The target is a NodB homology domain-containing protein from Erysipelotrichales.

Target sequence: MDNFKPSYETYKKIISDIKETGKYCDYSNAIDKDEFILMRHDIEFSIERAYNLSLVESENGFYSTYFVQITNNFYNAFSLKNMILLKQMIDNGHHIGLHYHLNGQTDFLEVRDGVRDQIRILSEMLGTKIDRFSIHRPIKEVYYHKIQIPGIYNAYAPEFFSYADEITDYTKLDVKYIADSKHHWNYGIPLGKDLTENKKIQILIHPFSWTEEGYDNFNNFKSLLNEKDDELITTLNDEFKRFSEIHNEIKNEQCYFHIDK

Starting nanobody, numbered sequentially along the chain: EVQLVESGGGLVQPGGSLRLSCAASGRGYVLLAMGWFRQAPGQEREFVALIKVPGGDTDYSDSAKGRFTISRDNAKNTVYLQMNSLKPEDTGVYFCAALLVGTTLSTYWGQGTQVTVSS

The two are predicted to dock like this:
């Protein structure tokens, strides 16, 4: 049974336990160390959730890497709101990197050049140097672990990530990988013995899954839809003077159906 | 829509204390900072205190330093202003302000709460 409850209370325990190991570091420091723990965040669906998680981290003296997409359909990283949130995260001590979306590409050189180009764009828009990336839904045919761009850390490089297609026994991996992908723990839990009994660890936490409440998967998607609806309604009210009247009519129609029985 | 609701104002004698509170609400917005301004009759609105949401950094006017403390409930969009050692010159309408981002970055204001310091 998976008792995954991704509340901020649980997250505070995770970062406290990581800090107690004395192994926590950044991609820029890890190469020189025999032991390390890396925390990375792939921002999927919501930059606001990434911002909120970053506040929990910084309020507890913890700073990590947030990889943001610029070609996805869920959010516009360059909207005024999201640019302000990302810049606040940087100002608070967090790192921003690129979460590159393959978009069906399978060619190594095309992906490498795309990563370089999108890092440059992200750097220019945020007004800061971006020196790291991760790949969204990596596939073997891209050879994602081999992408090298001077001065840029690859989260899937062999230094940080054991390439799974070469190893079938998880107990033999040089770098332990722990992830909350698909709203449950994968390959271990970032608490207790998994933190202390492994020399090198990369942890992936998707901000999408983590809220104050700590929802199950169903209620977490419900909360995302409400969040996106609130953003859309706010935007419509700002763009269309008469939308508030239309919105009230929509709500009254829905209320009739509920009241009516 | 963004709404700020102040409370805690009233009449107090010199040397007394009051605690103001302000709750901010607004779906689709992110709160970045909250603060207090005040306005005496015939004067311009003046800064009193500010607290930033990231990091919790505070800032005070010269007249507020050492007497007033701004704080925020970590779990709520609510800010408090503890006012001690009140003086007649502290009399005025106290306005809550919130810096919020939605489609724009804007400062939003409450309706104000009256603070009167007199014997």
């Amino acid at each position: 049974m998976d008792n995954f409850k991704p509340s901020y209370e649980t997250y505070k325990k995770i970062i406290s336990d990581i800090k107690e190991t004395g192994k926590y570091c950044d991609y820029s420091n890890a190469i020189d160390k025999d032991e390390f723990i890396l925390m990375r965040h792939d921002i999927e669906f919501s930059i606001e959730r990434a911002y909120n998680l970053s506040l929990v981290e910084s309020e507890n003296g913890f700073y990590s890497t947030y990889f943001v997409q610029i070609t996805n359909n869920f959010y516009n990283a360059f909207s005024l709101k999201n640019m302000i949130l990302l810049k606040q995260m940087i100002d608070n001590g967090h790192h921003i990197g690129l979460h590159y979306h393959l978009n069906g590409q399978t060619d190594f050189l095309e992906v490498r050049d795309g990563v370089r180009d999108q890092i440059r764009i992200l750097s220019e828009m945020l007004g800061t140097k971006i020196d790291r990336f991760s790949i969204h839904r990596p596939i073997k045919e891209v050879y994602y672990h081999k992408i090298q761009i001077p001065g840029i850390y690859n989260a899937y490089a062999p230094e940080f990530f054991s390439y799974a297609d070469e190893i079938t026994d998880y107990t033999k991996l040089d770098v332990k990988y722990i992830a909350d992908s698909k709203h449950h723990w994968n390959y271990g839990i970032p608490l207790g013995k998994d933190l202390t009994e492994n020399k090198k660890i990369q942890i992936l936490i998707h901000p999408f899954s983590w809220t104050e409440e700590g929802y199950d998967n169903f209620n977490n998607f419900k909360s995302l839809l409400n969040e996106k609806d609130d953003e859309l309604i706010t935007t419509l009210n700002d763009e269309f003077k008469r939308f508030s009247e239309i919105h009230n009519e929509i709500k009254n129609e829905q209320c009739y159906f509920h009241i009516d029985k | 829509e963004v709404q700020l609701v102040e409370s805690g104002g009233g009449l107090v004698q010199p040397g007394g204390s009051l605690r103001l509170s302000c709750a901010a609400s607004g779906r689709g917005y992110v709160l970045l900072a909250m603060g207090w301004f005040r306005q005496a009759p015939g004067q311009e609105r003046e800064f009193v205190a500010l607290i930033k949401v990231p990091g919790g950094d505070t800032d005070y006017s010269d007249s507020a330093k050492g007497r007033f403390t701004i704080s925020r409930d970590n779990a709520k969009n609510t800010v408090y202003l503890q006012m001690n050692s009140l003086k007649p010159e502290d009399t005025g309408v106290y306005f809550c302000a919130a810096l919020l981002v939605g489609t724009t970055l804007s400062t939003y204001w409450g309706q104000g709460t009256q603070v009167t310091v007199s014997s």

All structures and binding effects described here are computed, and however plausible they seem, none has been measured.

Round 1 introduces Tyr29→Phe in the binder's CDR1 and Thr104→Ser in its CDR3. The variant's affinity for the target is estimated to be lower than that of the incumbent, here the starting design. In the incumbent, Tyr29 rests against target Thr234 and Thr104 only grazes target Leu80. The mutations remove a hydroxyl and a methyl group, respectively. The variant cannot be placed reliably on the target, so the loss cannot be traced to a contact or to either mutation, and both are dropped.

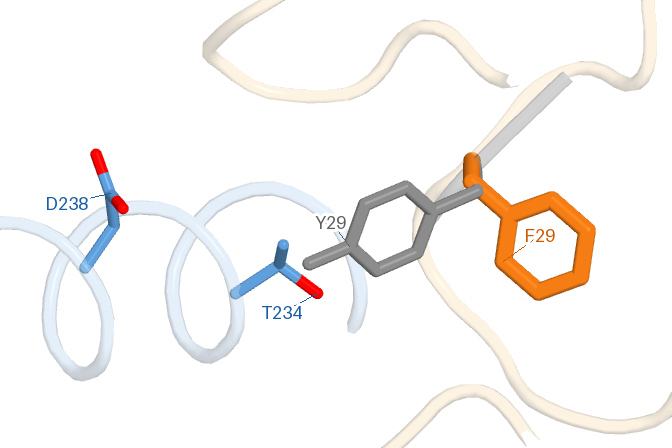
Tyr29→Phe with target Thr234 and Asp238; in the close-ups, the old side chain is gray, the new one orange and the target's residues blue. These views use one predicted model apiece and draw its polar contacts as dashes; the text follows the consensus of the predictions, so the two can differ.

Round 2 pairs Arg27→Thr with Tyr29→Phe, both in CDR1. If these were made, binding would probably be compromised. Binder Arg27 lies against target Asp230, forms a salt bridge with it and makes a backbone hydrogen bond to target Thr234. Threonine is short and neutral and cannot supply that bridge, although the variant's placement is too uncertain to show what replaces it. Tyr29→Phe is common to both rounds, which casts suspicion on losing the hydroxyl without isolating it. The starting design stays.

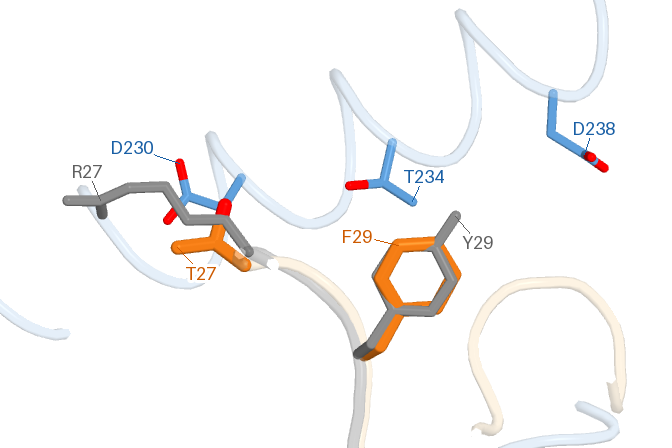
Arg27→Thr and Tyr29→Phe with target Asp230, Thr234 and Asp238.

Round 3 makes Pro54→Ser in CDR2. The predicted effect on binding is a gain. The proline touches target Leu55, whereas the serine sits against target Tyr51 and Gln88 and hydrogen-bonds to Asn92. Elsewhere, binder Leu32 comes to rest on target Ile84, and binder Asn74 gains a hydrogen bond to target Glu59. A small polar residue appears to suit this amide-bearing patch, and removing the proline ring may also let the loop settle differently. This variant becomes the incumbent.

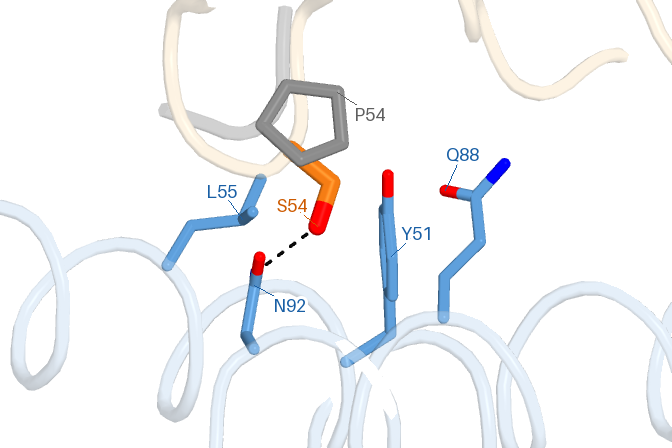
Pro54→Ser with target Tyr51, Leu55, Gln88 and Asn92.

Round 4 combines Tyr29→Arg in CDR1 with Gly102→Gln in CDR3. Carrying both, the nanobody is probably a stronger binder than the incumbent. Arg29 keeps the tyrosine's contact with target Thr234 and adds a salt bridge to Asp238. Where Gly102 merely brushes target Lys81, the glutamine hydrogen-bonds to Lys81 and Thr235 and lies along Lys81 and Thr234. Binder Thr103 also picks up contact with target Glu239. Both long polar side chains find complementary partners, so either could account for the predicted gain. Both are carried forward with Ser54.

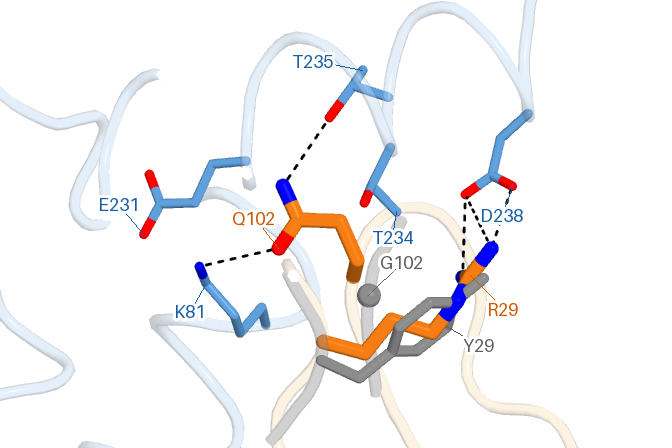
Gly102→Gln and Tyr29→Arg with target Lys81, Glu231, Thr234, Thr235 and Asp238.

Round 5 tests Leu105→Gln in CDR3. The variant's affinity is estimated to be far lower than the incumbent's. Leu105 makes a hydrophobic contact with target Ile84, and with glutamine there the model finds no dependable binding arrangement. The likely reason is that an amide gives up its hydrogen bonds with water and receives none from an isoleucine side chain. Leu105 is kept.

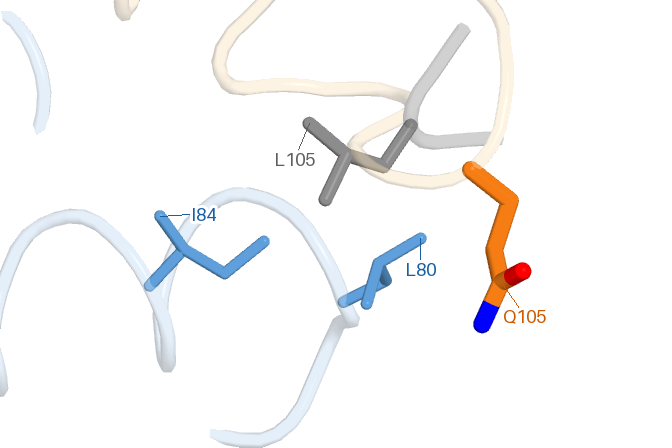
Leu105→Gln, laid onto the earlier design's pose, with target Leu80 and Ile84.

Round 6 tests the neighboring CDR3 mutation Thr104→Val. Were it made, binding would probably be severely compromised. Thr104 has only a glancing contact with target Leu80, and the variant has no trustworthy placement, so the contacts do not explain the result. Valine has nearly the shape of threonine but lacks its hydroxyl, which may help organize the loop. The serine in round 1 retains a hydroxyl and also loses, though alongside another mutation. Thr104 stays.

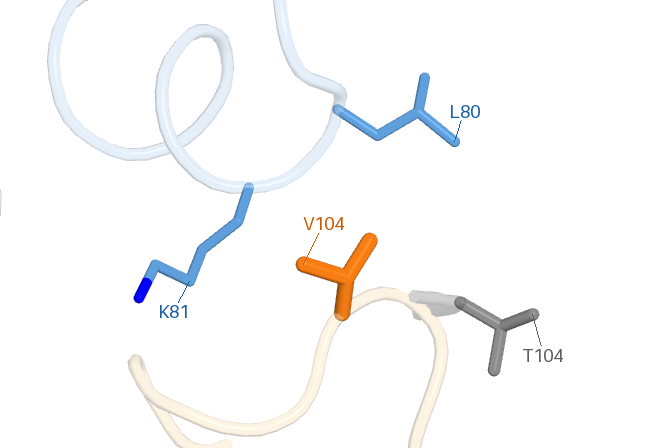
Thr104→Val with target Leu80 and Lys81.

Round 7 makes Gly28→Ser in CDR1. The computed verdict on binding is a loss. The glycine skims target Asp230, Glu231 and Thr234, while the serine presses against Asp230 and Thr234 and hydrogen-bonds to the Asp230 backbone. Binder Gly55 also gains a backbone hydrogen bond to target Asn92, but binder Arg27 loses its backbone bond to target Thr234. A side chain at position 28 may disturb the close approach of the loop, at a cost the new contacts do not repay. The incumbent stands.

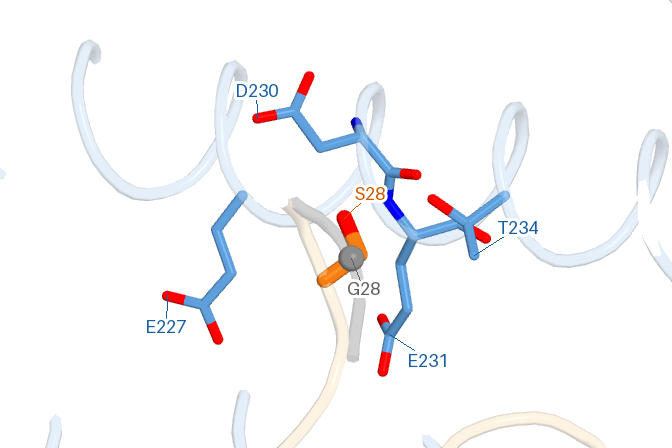
Gly28→Ser with target Glu227, Asp230, Glu231 and Thr234.

Round 8 brings Arg29→Lys and Val30→Ile, both in CDR1. With these, the nanobody is probably a weaker binder than the incumbent. Lys29 preserves the contact with target Thr234 and the salt bridge to Asp238. Ile30 meets the same target residues as the valine, namely Glu48, Tyr51, Lys81 and Leu85, and binder Thr103 adds contact with target Thr235. The contacts therefore offer no explanation. Lysine may pair less well than a guanidinium group, or isoleucine may crowd the site, but the round cannot separate these. Neither is adopted.

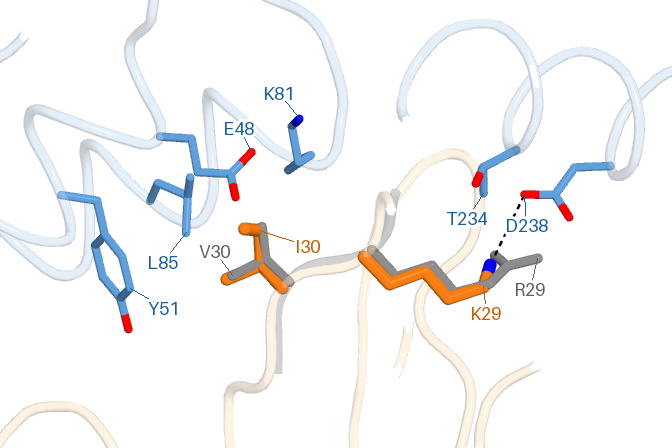
Val30→Ile and Arg29→Lys with target Glu48, Tyr51, Lys81, Leu85, Thr234 and Asp238.

Round 9 combines Ser54→Tyr in CDR2 with Thr104→Ile in CDR3. Affinity for the target is estimated to fall well below the incumbent's, and the variant's position on the target is unresolved. Binder Ser54 fits against target Tyr51 and Gln88 while bonding to Asn92, a space that may be too tight for an aromatic ring. However, isoleucine at 104, beside target Leu80, removes the hydroxyl just as valine does in round 6 and could suffice to cause the loss. Both are discarded.

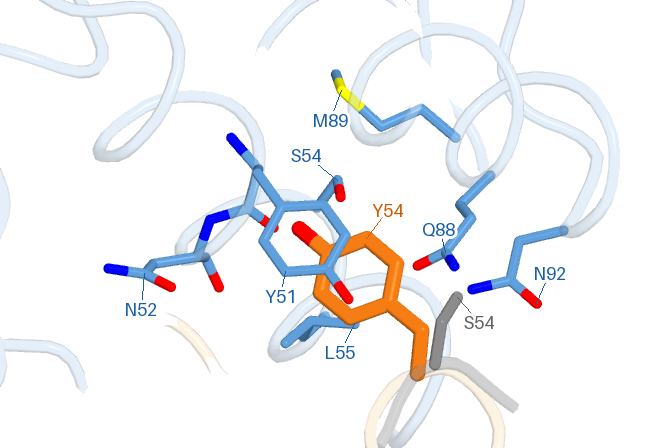
Binder Ser54→Tyr, laid onto the earlier design's pose, with target Tyr51, Leu55, Gln88, Met89 and Asn92.

Round 10 introduces Arg27→Lys in CDR1, with Gly55→Asn and Asp57→Lys in CDR2. If all three were made, binding would probably be improved. Lys27 retains the contact with target Asp230 and the backbone hydrogen bond to Thr234, but not the salt bridge. Asn55, like the glycine, only brushes target Asn92, and position 57 has no consistent target contact before or after. The hydrogen bond between binder Ser54 and target Asn92 becomes a backbone one. These contacts do not account for the gain. Replacing an acid with a base might favor approach to a site rich in carboxylates, but no mutation is isolated. All three enter the new incumbent.

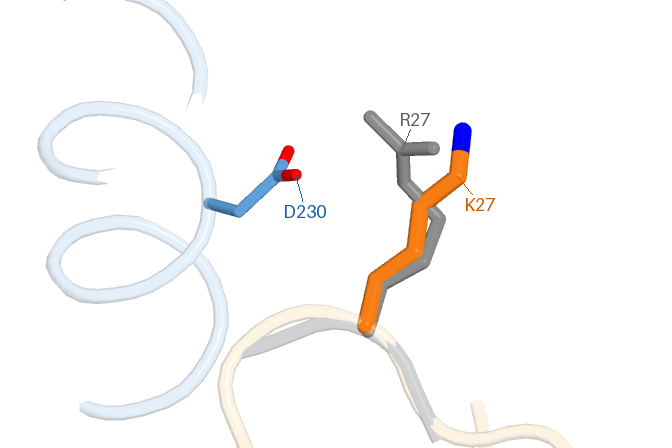
Arg27→Lys with target Asp230.

Round 11 makes Lys27→Arg and Leu32→Asp in CDR1 and Asn55→Tyr in CDR2. The predicted effect on binding is a large loss, and no credible docked arrangement emerges. Arginine at 27 is compatible with target Asp230 in earlier incumbents, so it is the least likely cause. Leu32→Asp puts a charge where the binder has a hydrophobic contact with target Ile84, which is chemically the most suspect change. The bulk of Tyr55 near target Asn92 could also contribute. The incumbent is unchanged.

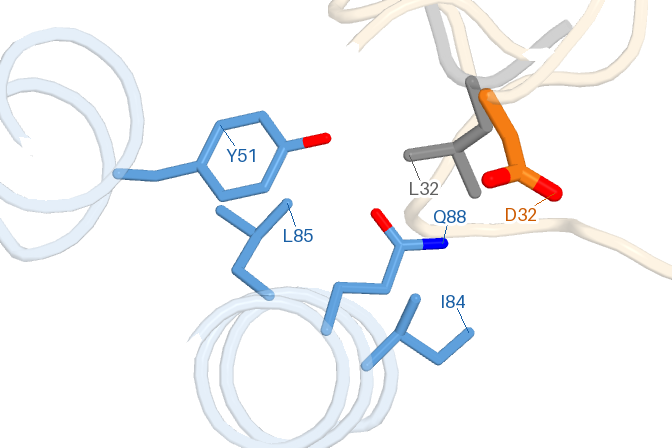
Leu32→Asp, laid onto the earlier design's pose, with target Tyr51, Ile84, Leu85 and Gln88.

Round 12 pairs Gly28→Asn in CDR1 with Leu105→Phe in CDR3. Carrying these, the nanobody is probably a much weaker binder than the incumbent. Asn28 turns the glycine's light touch into firm contact with target Asp230 and Thr234, and Phe105 reaches target Leu80 as well as Ile84. Binder Val101 gains contact with target Ile84 and binder Thr103 with target Thr235, yet binder Lys27 parts from target Asp230. As in round 7, a side chain at 28 coincides with a lost interaction at 27, although the larger ring at 105 may share the blame. Neither mutation is kept.

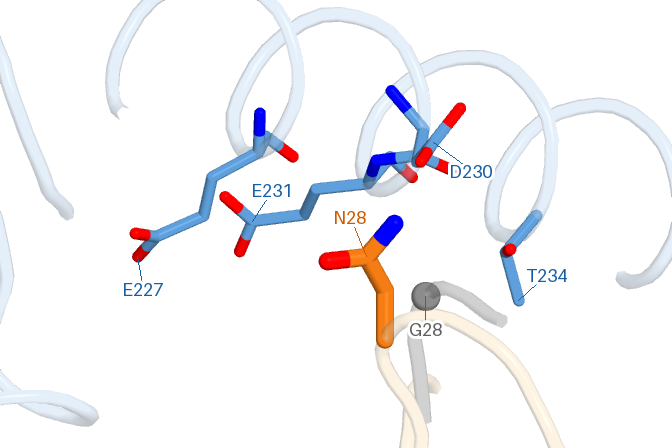
Gly28→Asn with target Glu227, Asp230, Glu231 and Thr234.

Round 13 tests Lys27→Leu in CDR1 with Thr103→Asp in CDR3. The variant's estimated affinity is much lower than the incumbent's. Leu27 makes no lasting contact, forfeiting the lysine's interactions with target Asp230 and Thr234. Thr103 lies against target Asp238 and hydrogen-bonds to it. The aspartate touches target Thr235, Asp238 and Glu239 and has a backbone hydrogen bond to Asp238, but it brings a negative charge close to both acids. Repulsion and the detachment of position 27 are each plausible causes. The incumbent remains.

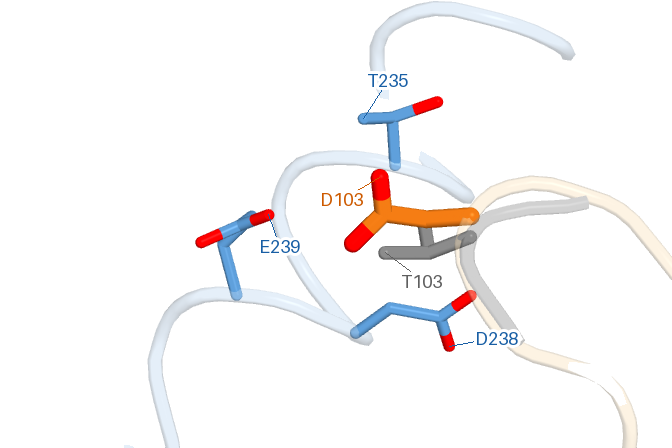
Thr103→Asp with target Thr235, Asp238 and Glu239.

Round 14 makes Leu100→Phe in CDR3. If it were made, binding would probably be about the same. Neither side chain engages the target consistently, which suggests that this position can take a larger hydrophobic residue without affecting the interface. The incumbent keeps Leu100.

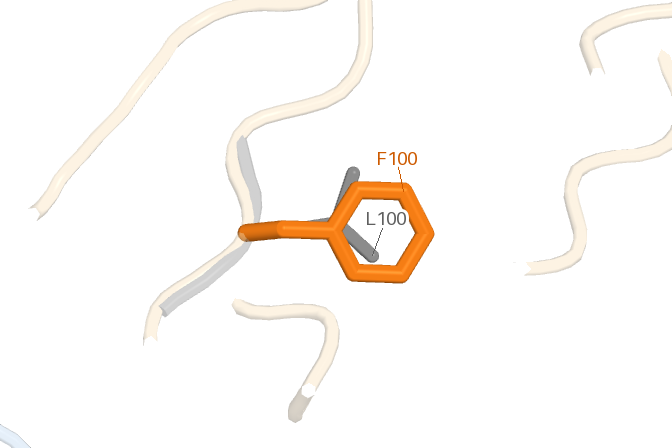
Leu100→Phe, with no target residue close enough to be drawn.

Round 15 combines Gly28→Ser in CDR1, Ser54→Asp in CDR2 and Thr103→Ile in CDR3. The computed verdict on binding is a large loss. Ser28 again meets target Asp230 and Thr234 and bonds to the Asp230 backbone, while binder Lys27 loses its hold on both residues. Asp54 keeps contact with target Gln88 and hydrogen-bonds to Asn92, in place of the backbone bond seen with serine. Ile103 touches target Thr235 and Asp238 but lacks the threonine's hydrogen bond to Asp238. Gly28→Ser is unfavorable alone in round 7, and the other mutations may deepen the loss. None is adopted.

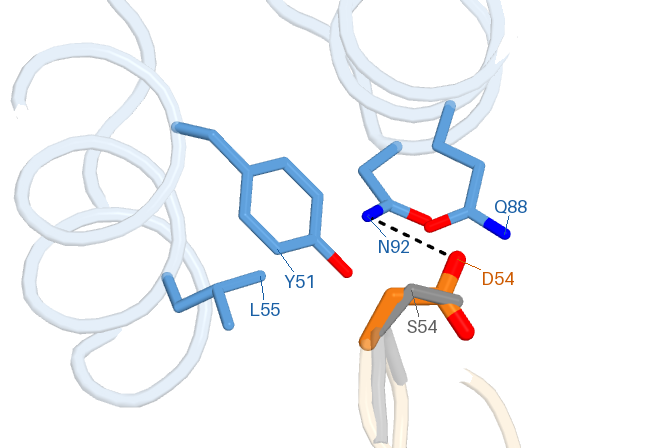
Ser54→Asp with target Tyr51, Leu55, Gln88 and Asn92.

The best design overall is the round 10 incumbent, which carries Arg27→Lys, Tyr29→Arg, Pro54→Ser, Gly55→Asn, Asp57→Lys and Gly102→Gln. It is predicted to bind far better than the starting nanobody, with moderate confidence in the modelled interface.

Final sequence: EVQLVESGGGLVQPGGSLRLSCAASGKGRVLLAMGWFRQAPGQEREFVALIKVSNGKTDYSDSAKGRFTISRDNAKNTVYLQMNSLKPEDTGVYFCAALLVQTTLSTYWGQGTQVTVSS

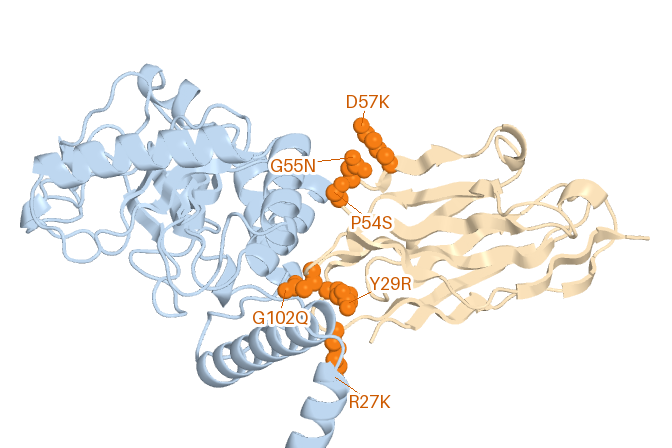
The whole final complex, with the target pale blue, the binder pale orange and the side chains that differ from the start as orange spheres.

The predictions favor a binder that matches each part of this helical site with different chemistry. Along the target's acidic stretch from Asp230 to Glu239, they favor a long basic residue at binder position 27, arginine at 29 to pair with target Asp238, and threonine at 103 to hydrogen-bond to the same acid. Glutamine at binder position 102 links target Thr235 to Lys81. Around target Leu80, Lys81, Ile84 and Leu85, the preferred binder residues are aliphatic: Val30, Leu32, Val101 and Leu105. Near target Gln88 and Asn92, a small polar serine is favored at binder position 54.

The predictions also favor keeping binder Gly28 and Thr104, although both touch the target only lightly. Single mutations argue against serine at 28, valine at 104 and glutamine at 105. Combined mutations argue more tentatively against a charge facing target Ile84, an acid beside target Asp238 and Glu239, and aromatic bulk at binder positions 54, 55 and 105. Added contact alone does not bring a predicted gain, particularly when it comes at the expense of binder position 27's hold on target Asp230 and Thr234.